# Reading a nanobody interface with mouse METTL21D

The target is protein N-lysine methyltransferase METTL21D from Mus musculus.

Target sequence: AAAVEPEVEDPLWSFVRVLEKRDGTVLRLQQYGSGGVGCVVWDAAIVLSKYLETPGFSGDGAHALSRRSVLELGSGTGAVGLMAATLGADVIVTDLEELQDLLKMNIDMNKHLVTGSVQAKVLKWGEDIEDLMSPDYILMADCIYYEESLEPLLKTLKDLSGSETCIICCYEQRTMGKNPEIEKKYFELLQLDFDFEEIPLDKHDEEYRSEDIHIVYIRKKKPKPPS

Starting nanobody, numbered sequentially along its chain: EVQLVESGGGLVQPGGSLRLSCAASGFSISGYILSWVRQAPGKGLEWIGEITPGGRTYYNPSLKSLVTISRDNSKNTLYLQMNSLRAEDTATYYCTAILDFPEDLGRRPSYWGQGTTVTVSS

Predicted starting complex, target first:
């Protein structure tokens, strides 16, 4: 049979999608839909981005993220990290080497909205992280979908987290395939080194909430005293 | 063989309405995020909106009062309803499907249709 006919790979294989902010401006996010690895904005990233804008998270006066250091794991298009940077945070968005051009393009496209700072960095889960200081926040959207990535992810979280670091994890609970088992294993392993608390649905953005999408605050457990 | 095939395009007068369909074959759309994207002549791609496996929709703010995206998993088909069409809505319209969860060790199947052309002209 004849092969599928993608003779030249883009421009029809990429497009810009938007994410509307509460102030009516938009984040513009380049996406690549070709080739089987989606560099697209996922629902969990949207939910977390809108959660960061809620009055309950943002607080009175200056936004809670203003002047805070933020690191995003598994950034993909960078949607969540860019939202945080527009809210005053100093952000490092991270992903594998192959995502760096996409992240840098999206940073450049939205830099006029950034009030903090944002830069992209390569970070492979499980590897040593000698050049990064513990951030005030770690953000993760839809990072728990491969079983073989769970232990590397948890090592990275443990290595990055200081005693005051707040990890905010947003994920979509999926019932297909092995996702329920992977989610269960993730939390079983997480609780060995971290405490966590789910944010009730009524604290999510009122327009961007779903019973299947969860936001969990995660913090490193106190070290046990030496015996 | 995996395919997405758009249909329903054609010539329509300004102010008119049109419903586009995107029929999938060779895979089930139920686990996929489905999107509509369009390209006007000489222009880049413009995202119209998307619908998740759970049915949640997101729209380009400039278009959201004019379009509605829906899916019918039993017919394996995605739809785009467009109303109050204007000359600037003349474009080739594409659907896309991207698997919502990555079961195959980081691979994510994604598919694009061939497009259907809508011309809005009096």
């Amino acid at each position: 049979a004849a092969a599928v006919e993608p003779e030249v790979e883009d421009p029809l294989w990429s497009f810009v999608r938007v994410l509307e902010k509460r102030d009516g401006t938009v984040l513009r996010l380049q996406q690549y839909g070709s080739g089987g690895v989606g560099c697209v904005v996922w629902d969990a990233a949207i939910v977390l981005s809108k959660y960061l804008e809620t009055p309950g998270f943002s607080g009175d006066g200056a936004h809670a993220l203003s002047r805070r250091s933020v690191l995003e794991l598994g950034s993909g298009t960078g949607a969540v990290g860019l939202m945080a940077a527009t809210l005053g945070a100093d952000v490092i968005v991270t992903d594998l080497e192959e995502l760096q051009d996409l992240l840098k393009m999206n940073i450049d496209m939205n830099k006029h909205l950034v009030t903090g700072s944002v830069q992209a960095k390569v970070l492979k889960w499980g590897e040593d992280i000698e050049d990064l200081m513990s951030p005030d926040y770690i953000l993760m959207a839809d990072c728990i979908y491969y079983e073989e990535s769970l232990e590397p992810l948890l090592k990275t979280l443990k290595d990055l987290s200081g005693s005051e670091t707040c990890i905010i994890c947003c994920y979509e609970q999926r019932t297909m395939g092995k996702n329920p088992e992977i989610e269960k294993k993730y939390f079983e392993l997480l609780q060995l080194d971290f405490d966590f608390e789910e944010i009730p649905l009524d604290k999510h953005d009122e327009e961007y909430r779903s019973e299947d999408i969860h936001i969990v605050y995660i913090r490193k457990k106190k070290p046990k005293p030496p015996s | 063989e995996v395919q997405l095939v758009e249909s329903g395009g054609g010539l329509v007068q300004p102010g008119g309405s049109l419903r586009l369909s995107c029929a999938a074959s060779g895979f089930s759309i139920s686990g996929y995020i489905l999107s509509w994207v369009r390209q006007a002549p000489g222009k880049g791609l413009e995202w119209i909106g998307e619908i998740t496996p759970g049915g949640r929709t997101y729209y380009n703010p400039s278009l959201k009062s004019l379009v509605t995206i829906s899916r019918d998993n039993s017919k394996n088909t995605l739809y785009l309803q467009m109303n109050s069409l204007r000359a600037e809505d003349t474009a080739t319209y594409y659907c896309t499907a991207i698997l919502d969860f990555p079961e195959d060790l980081g691979r994510r199947p994604s598919y694009w249709g061939q497009g259907t052309t809508v011309t809005v002209s009096s």

All structures here are computed, and each mutation's effect on binding is judged from those models rather than measured.

## Step 1: E103F

Q: In the starting nanobody, our first reference, Glu103 of CDR3 hydrogen-bonds to the backbone of target Lys178. What happens when E103F makes it aromatic?

A: The mutation is predicted to be neutral, so the reference stays. The Lys178 bond gives way to one between the Phe103 backbone and target Tyr146, possibly an even trade.

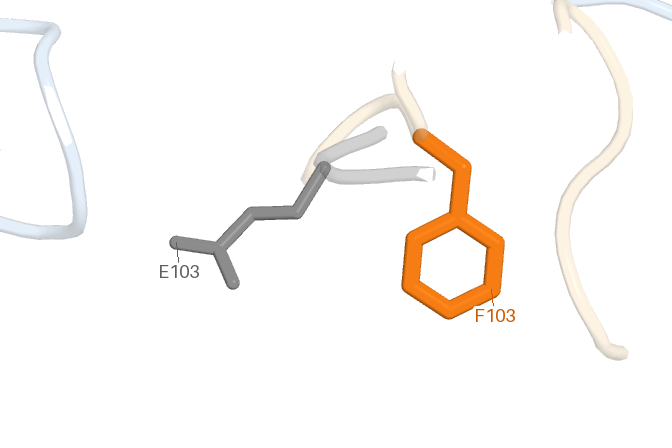
E103F, with the old binder laid onto the new pose, the old side chain in gray and the new in orange; target residues, blue in close-ups, are too distant to appear. Throughout, dashed lines are the polar contacts of just the one model drawn; some don't hold up in repeat predictions, and the text doesn't count them.

## Step 2: F101G

Q: Phe101 of CDR3 rests against target Arg174 and Met176. How does the complex respond when F101G removes the side chain?

A: The change is predicted to destabilize the complex and is dropped. Glycine only grazes those residues and target Trp42. The likely costs are lost ring packing and a more flexible loop.

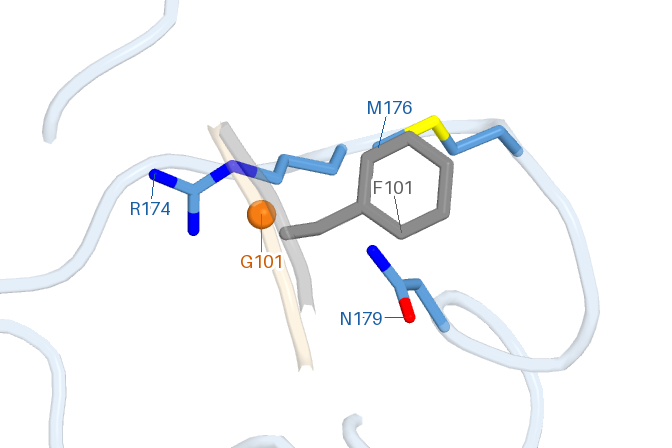
F101G beside target Arg174, Met176 and Asn179.

## Step 3: P102L, L105H, G106V

Q: In CDR3, Pro102 lies against target Tyr145, Leu105 brushes target Tyr146, and Gly106 has no consistent partner. What do P102L, L105H and G106V do together?

A: They are predicted to be strongly deleterious, and none is kept. The nanobody can no longer be placed reliably, so there are no new contacts to read. Replacing proline and glycine may upset the loop's shape, but no single mutation can be blamed.

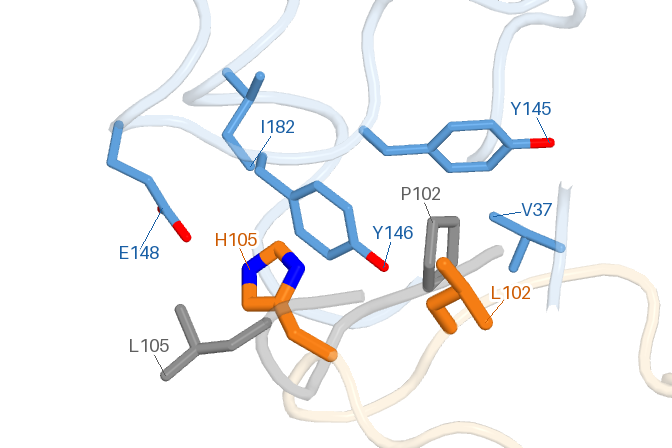
P102L and L105H near target Val37, Tyr145, Tyr146 and Glu148.

## Step 4: L105Q

Q: The nanobody's Leu105 makes only glancing contact with target Tyr146. How does the polar replacement L105Q fare?

A: It is predicted to be deleterious, so leucine stays. Gln105 lies against Tyr146 and hydrogen-bonds to target Glu148, while nanobody Tyr58 and Pro61 lose packing with target Asp43 and Glu20, respectively. Those distant losses may outweigh the local gain.

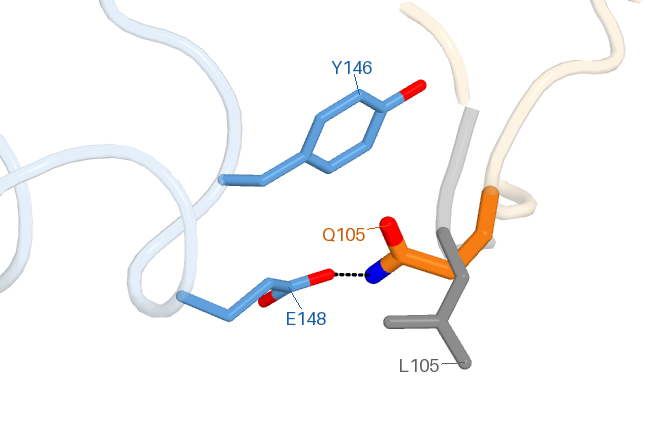
L105Q with target Tyr146 and Glu148.

## Step 5: P102F, E103Q, R108H

Q: Within CDR3, Pro102 meets target Tyr145, Glu103 bonds to the backbone of target Lys178, and Arg108 leans on target Val37 and Trp42. What follows from P102F, E103Q and R108H?

A: This combination is predicted to destabilize the complex greatly, and the reference stands. The modelled placement is too uncertain to interpret. As in step 3, Pro102 is replaced, which hints that its rigidity matters, although neither step isolates it.

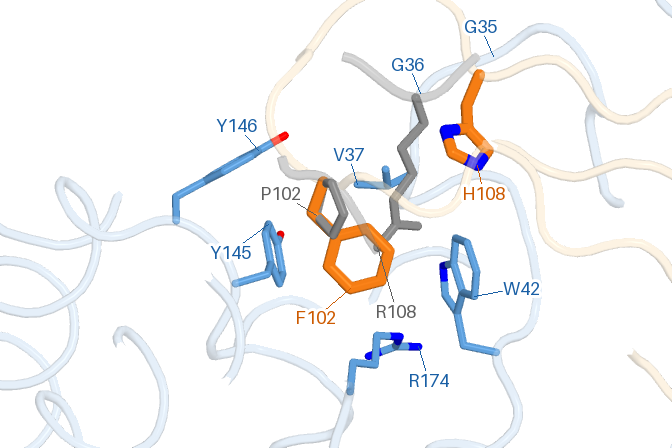
R108H and P102F among target Val37, Trp42, Tyr145, Tyr146 and Arg174.

## Step 6: L99V, L105F, R108E

Q: CDR3 residues Leu99 and Leu105 skim target Trp42 and Tyr146, respectively, while nanobody Arg108 contacts target Val37 and Trp42. What is the effect of L99V, L105F and R108E?

A: The set is predicted to be deleterious and is left behind. In a shifted pose, Val99 still skims Trp42 and Phe105 meets target Tyr146 and Glu148, but Glu108 hardly reaches target Gly35. A carboxylate may suit this largely nonpolar patch poorly, though the three effects cannot be separated.

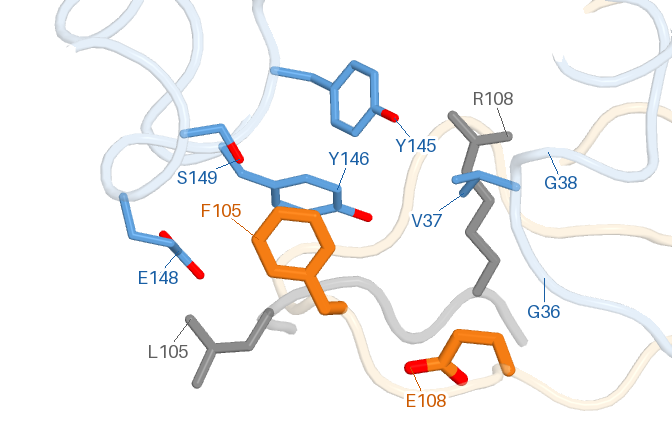
R108E and L105F near target Gly36, Val37, Tyr146 and Glu148.

## Step 7: T52R, G106Y, P109T

Q: Thr52 of CDR2 touches target Asp43, while Gly106 and Pro109 of CDR3 make no lasting target contact. Where do T52R, G106Y and P109T lead?

A: Together they are predicted to stabilize the complex, and this variant becomes the reference. Arg52 keeps the Asp43 contact and hydrogen-bonds to the backbone of target Val41, despite the nearby positive charge of target Arg17. Tyr106 finds no regular partner, and Thr109 brushes target Gly33 and Gly35. The pose shifts, and nanobody Arg108 leaves target Val37 and Trp42. The longer reach of Arg52 is a plausible contributor, but this step cannot assign credit.

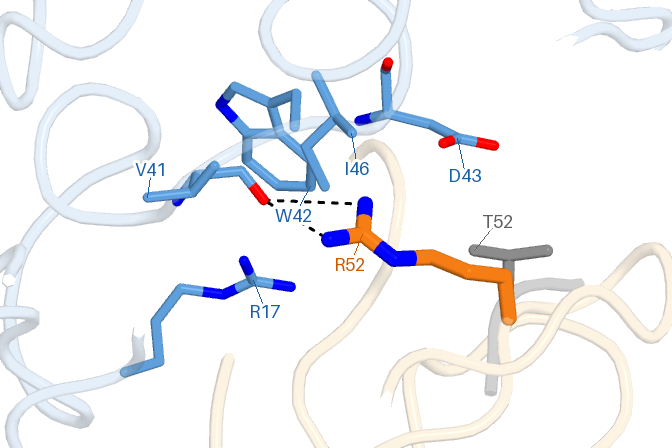
T52R with target Arg17, Val41, Trp42, Asp43 and Ile46.

## Step 8: I33E

Q: Ile33 of CDR1 sits against target Trp42. What if I33E puts a charge there?

A: The mutation is predicted to be severely deleterious and is discarded. No dependable pose emerges. Isoleucine probably supplies a nonpolar surface for the indole ring, whereas glutamate would have to shed water with little in return.

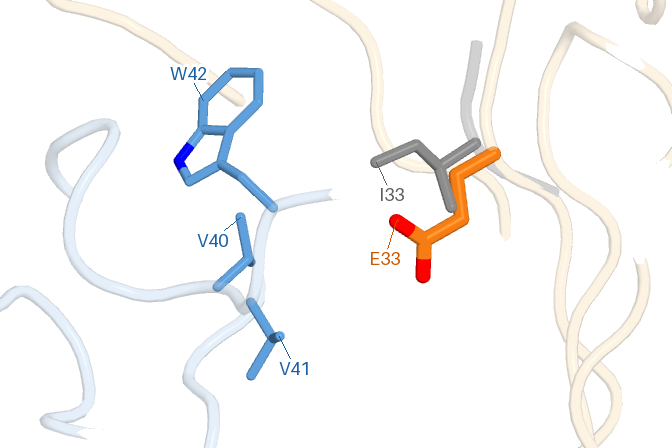
I33E beside target Val40, Val41 and Trp42.

## Step 9: R108L

Q: In the current reference, Arg108 of CDR3 only grazes target Trp13. What does R108L change?

A: Leucine is predicted to be beneficial and joins the reference. The pose shifts, and Leu108 nestles among target Gly33, Gly35, Gly36, Val37, Val40 and Trp42, with a hydrogen bond between its backbone and that of Gly35. A compact hydrophobic side chain seems to fit this glycine- and valine-rich surface better than a charged one.

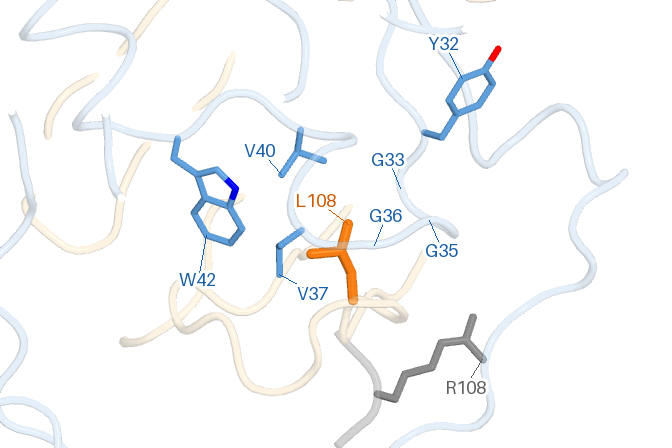
R108L, with the old binder laid onto the new pose, among target Gly33, Gly35, Gly36, Val37, Val40 and Trp42.

## Step 10: Y58F

Q: Tyr58 of CDR2 hydrogen-bonds to target Asp43 and lies against target Ile46 and Tyr208. What happens when Y58F removes its hydroxyl?

A: The complex is predicted to be about as stable as before, and tyrosine is retained. Phe58 loses the hydrogen bond but keeps both packing partners, suggesting that the ring matters most. A new salt bridge from nanobody Arg56 to target Glu207 may also compensate.

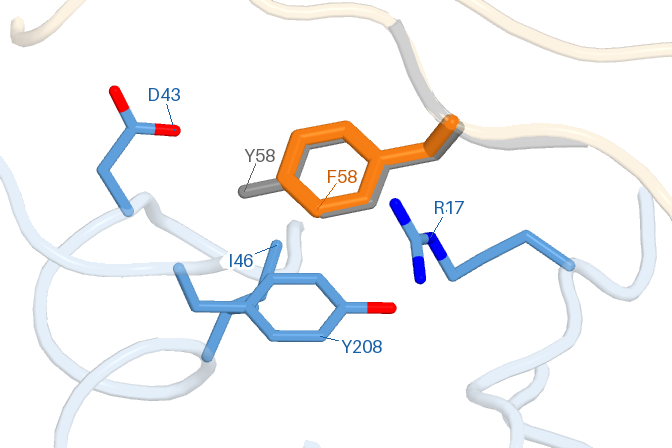
Y58F with target Arg17, Asp43, Ile46 and Tyr208.

## Step 11: L99E

Q: Leu99 of CDR3 has only faint contact with target Trp42. How does the complex take the negative charge of L99E?

A: The mutation is predicted to stabilize the complex greatly, giving a new reference. Glu99 itself still scarcely reaches Trp42, so its own contacts do not explain the result. Elsewhere, nanobody Phe101 gains target Trp42 and Asp142, and nanobody Asn60 gains target Val18, while framework Leu45 and Tyr94 lose some packing. An indirect effect on the shape of CDR3 is possible.

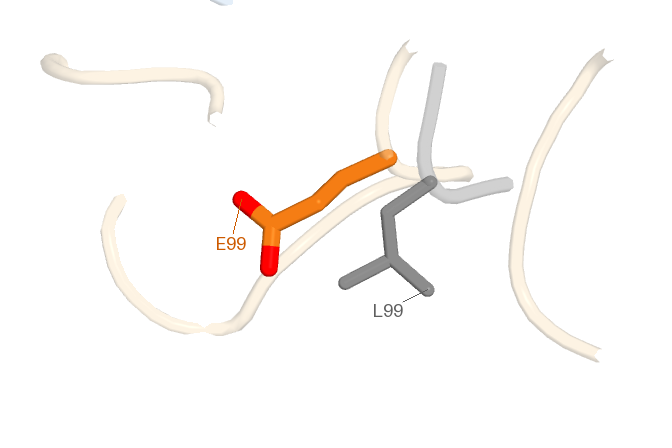
L99E, with no target residue near enough to be drawn.

## Step 12: L105M

Q: Nanobody Leu105 now contacts target Val37, Tyr145 and Tyr146, and shares a backbone hydrogen bond with Val37. What comes of L105M?

A: Methionine is predicted to be deleterious and is not adopted. It preserves the Val37 and Tyr146 interactions but exchanges Tyr145 for target Glu148. Lost aromatic packing might contribute, though contacts also change elsewhere and the cause is uncertain.

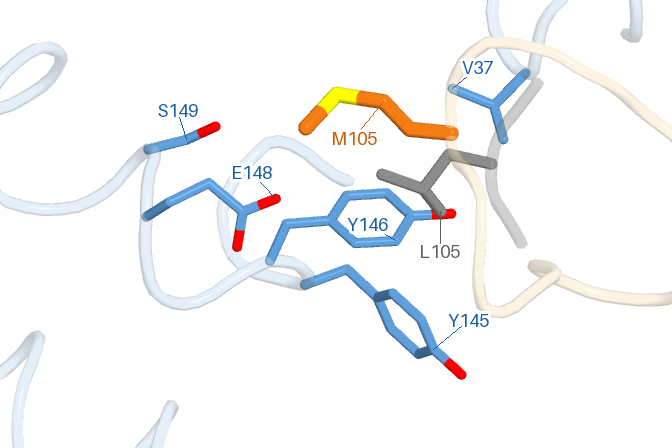
L105M near target Val37, Tyr145, Tyr146 and Glu148.

## Step 13: R52S

Q: Arg52 of CDR2 now forms a salt bridge with target Asp43 and bonds to the backbone of target Val41, close to target Arg17. How does R52S alter that balance?

A: Serine is predicted to destabilize the complex, so arginine remains. Ser52 makes only marginal contact with Asp43, and the pose shifts. Nanobody Tyr58 loses its bond to Asp43, while nanobody Glu50 comes near that same negative charge. In this setting, arginine's attractions appear to outweigh any repulsion from Arg17.

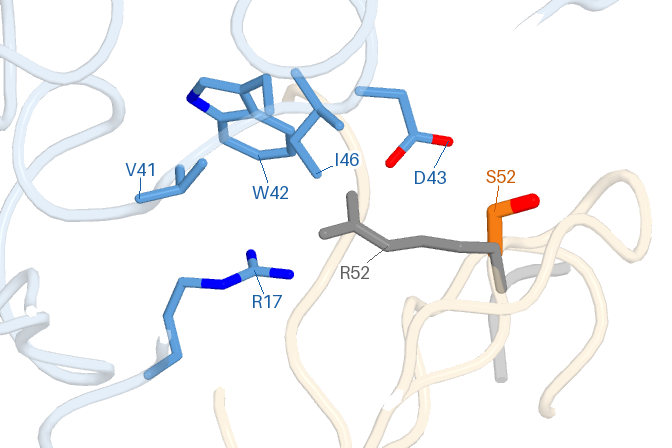
R52S with target Arg17, Val41, Trp42, Asp43 and Ile46.

## Step 14: R52S, L105S, Y106G

Q: Nanobody Arg52 engages target Val41 and Asp43. In CDR3, Leu105 meets target Val37, Tyr145 and Tyr146, and Tyr106 brushes target Gly36. What results from combining R52S, L105S and Y106G?

A: The trio is predicted to be neutral, and the reference is unchanged. Ser52 again only skims Asp43, Ser105 retains just Tyr146, and Gly106 stays at the edge of Gly36. Since R52S alone is predicted to be deleterious, the CDR3 mutations seem to offset it, in a way these contacts do not explain. The value of a side chain may thus depend on the rest of the design.

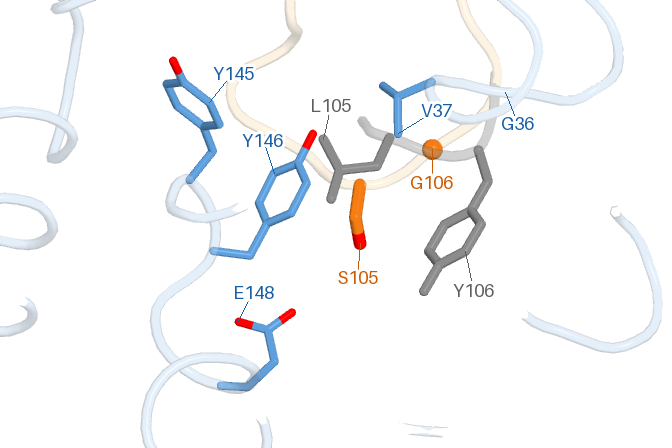
L105S and Y106G near target Gly36, Val37, Tyr145 and Tyr146.

## Step 15: Y58H

Q: Tyr58 of CDR2 touches target Asp43, Ile46 and Tyr208, and hydrogen-bonds to Asp43. What does a different ring do in Y58H?

A: Histidine is predicted to be deleterious, and the reference holds. It keeps the hydrogen bond and the Ile46 and Tyr208 contacts but loses packing with Asp43, while nanobody Thr96 and Ile98 lose target Trp13. Given that phenylalanine is tolerated in step 10, a larger, less polar ring probably matters more here than the bond.

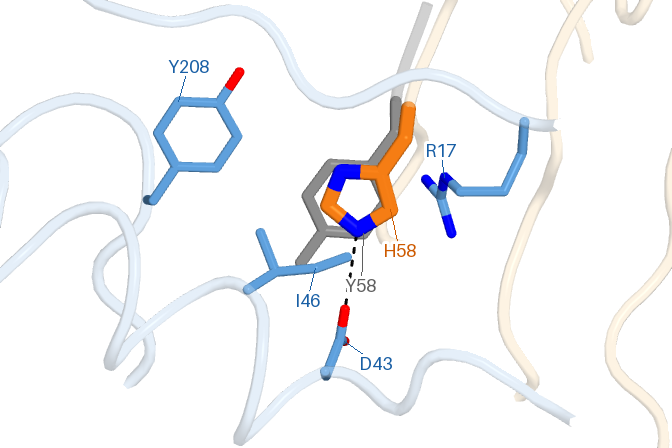
Y58H with target Arg17, Asp43, Ile46 and Tyr208.

## What this target wants from a binder

The best-ranked variant is the reference from step 11, carrying T52R, L99E, G106Y, R108L and P109T. It has a confidently modelled interface and is predicted to form a far more stable complex than the starting nanobody.

Final sequence: EVQLVESGGGLVQPGGSLRLSCAASGFSISGYILSWVRQAPGKGLEWIGEIRPGGRTYYNPSLKSLVTISRDNSKNTLYLQMNSLRAEDTATYYCTAIEDFPEDLYRLTSYWGQGTTVTVSS

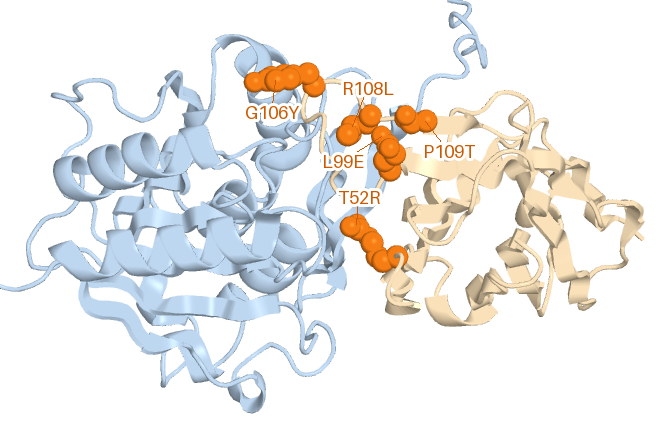
The whole final complex, with the target in pale blue, the nanobody in pale orange and side chains that differ from the start as orange spheres.

The predictions favor nonpolar cover for the target's Val37, Trp42 and Tyr145 region. On the binder, that means isoleucine at 33, an aromatic ring at 101 and leucine at 108. At 105, leucine outranks glutamine and methionine, although serine is tolerated in one combination. Glutamate at 99 is strongly favored, for reasons its direct contacts leave open.

Around target Asp43, the models prefer arginine at binder position 52, with tyrosine or phenylalanine at 58 to meet target Ile46 and Tyr208. The framework also carries part of the modelled interface, though no step tests it. Its Trp47 and Trp112 cover parts of the target stretch from Pro11 to Val18, and its Lys64 pairs with target Glu20 and Glu207.

The predictions argue against glutamate at binder position 33, glycine at 101, histidine at 58 and serine alone at 52. They also urge caution with a charge at 108 and with multiple CDR3 mutations that remove Pro102.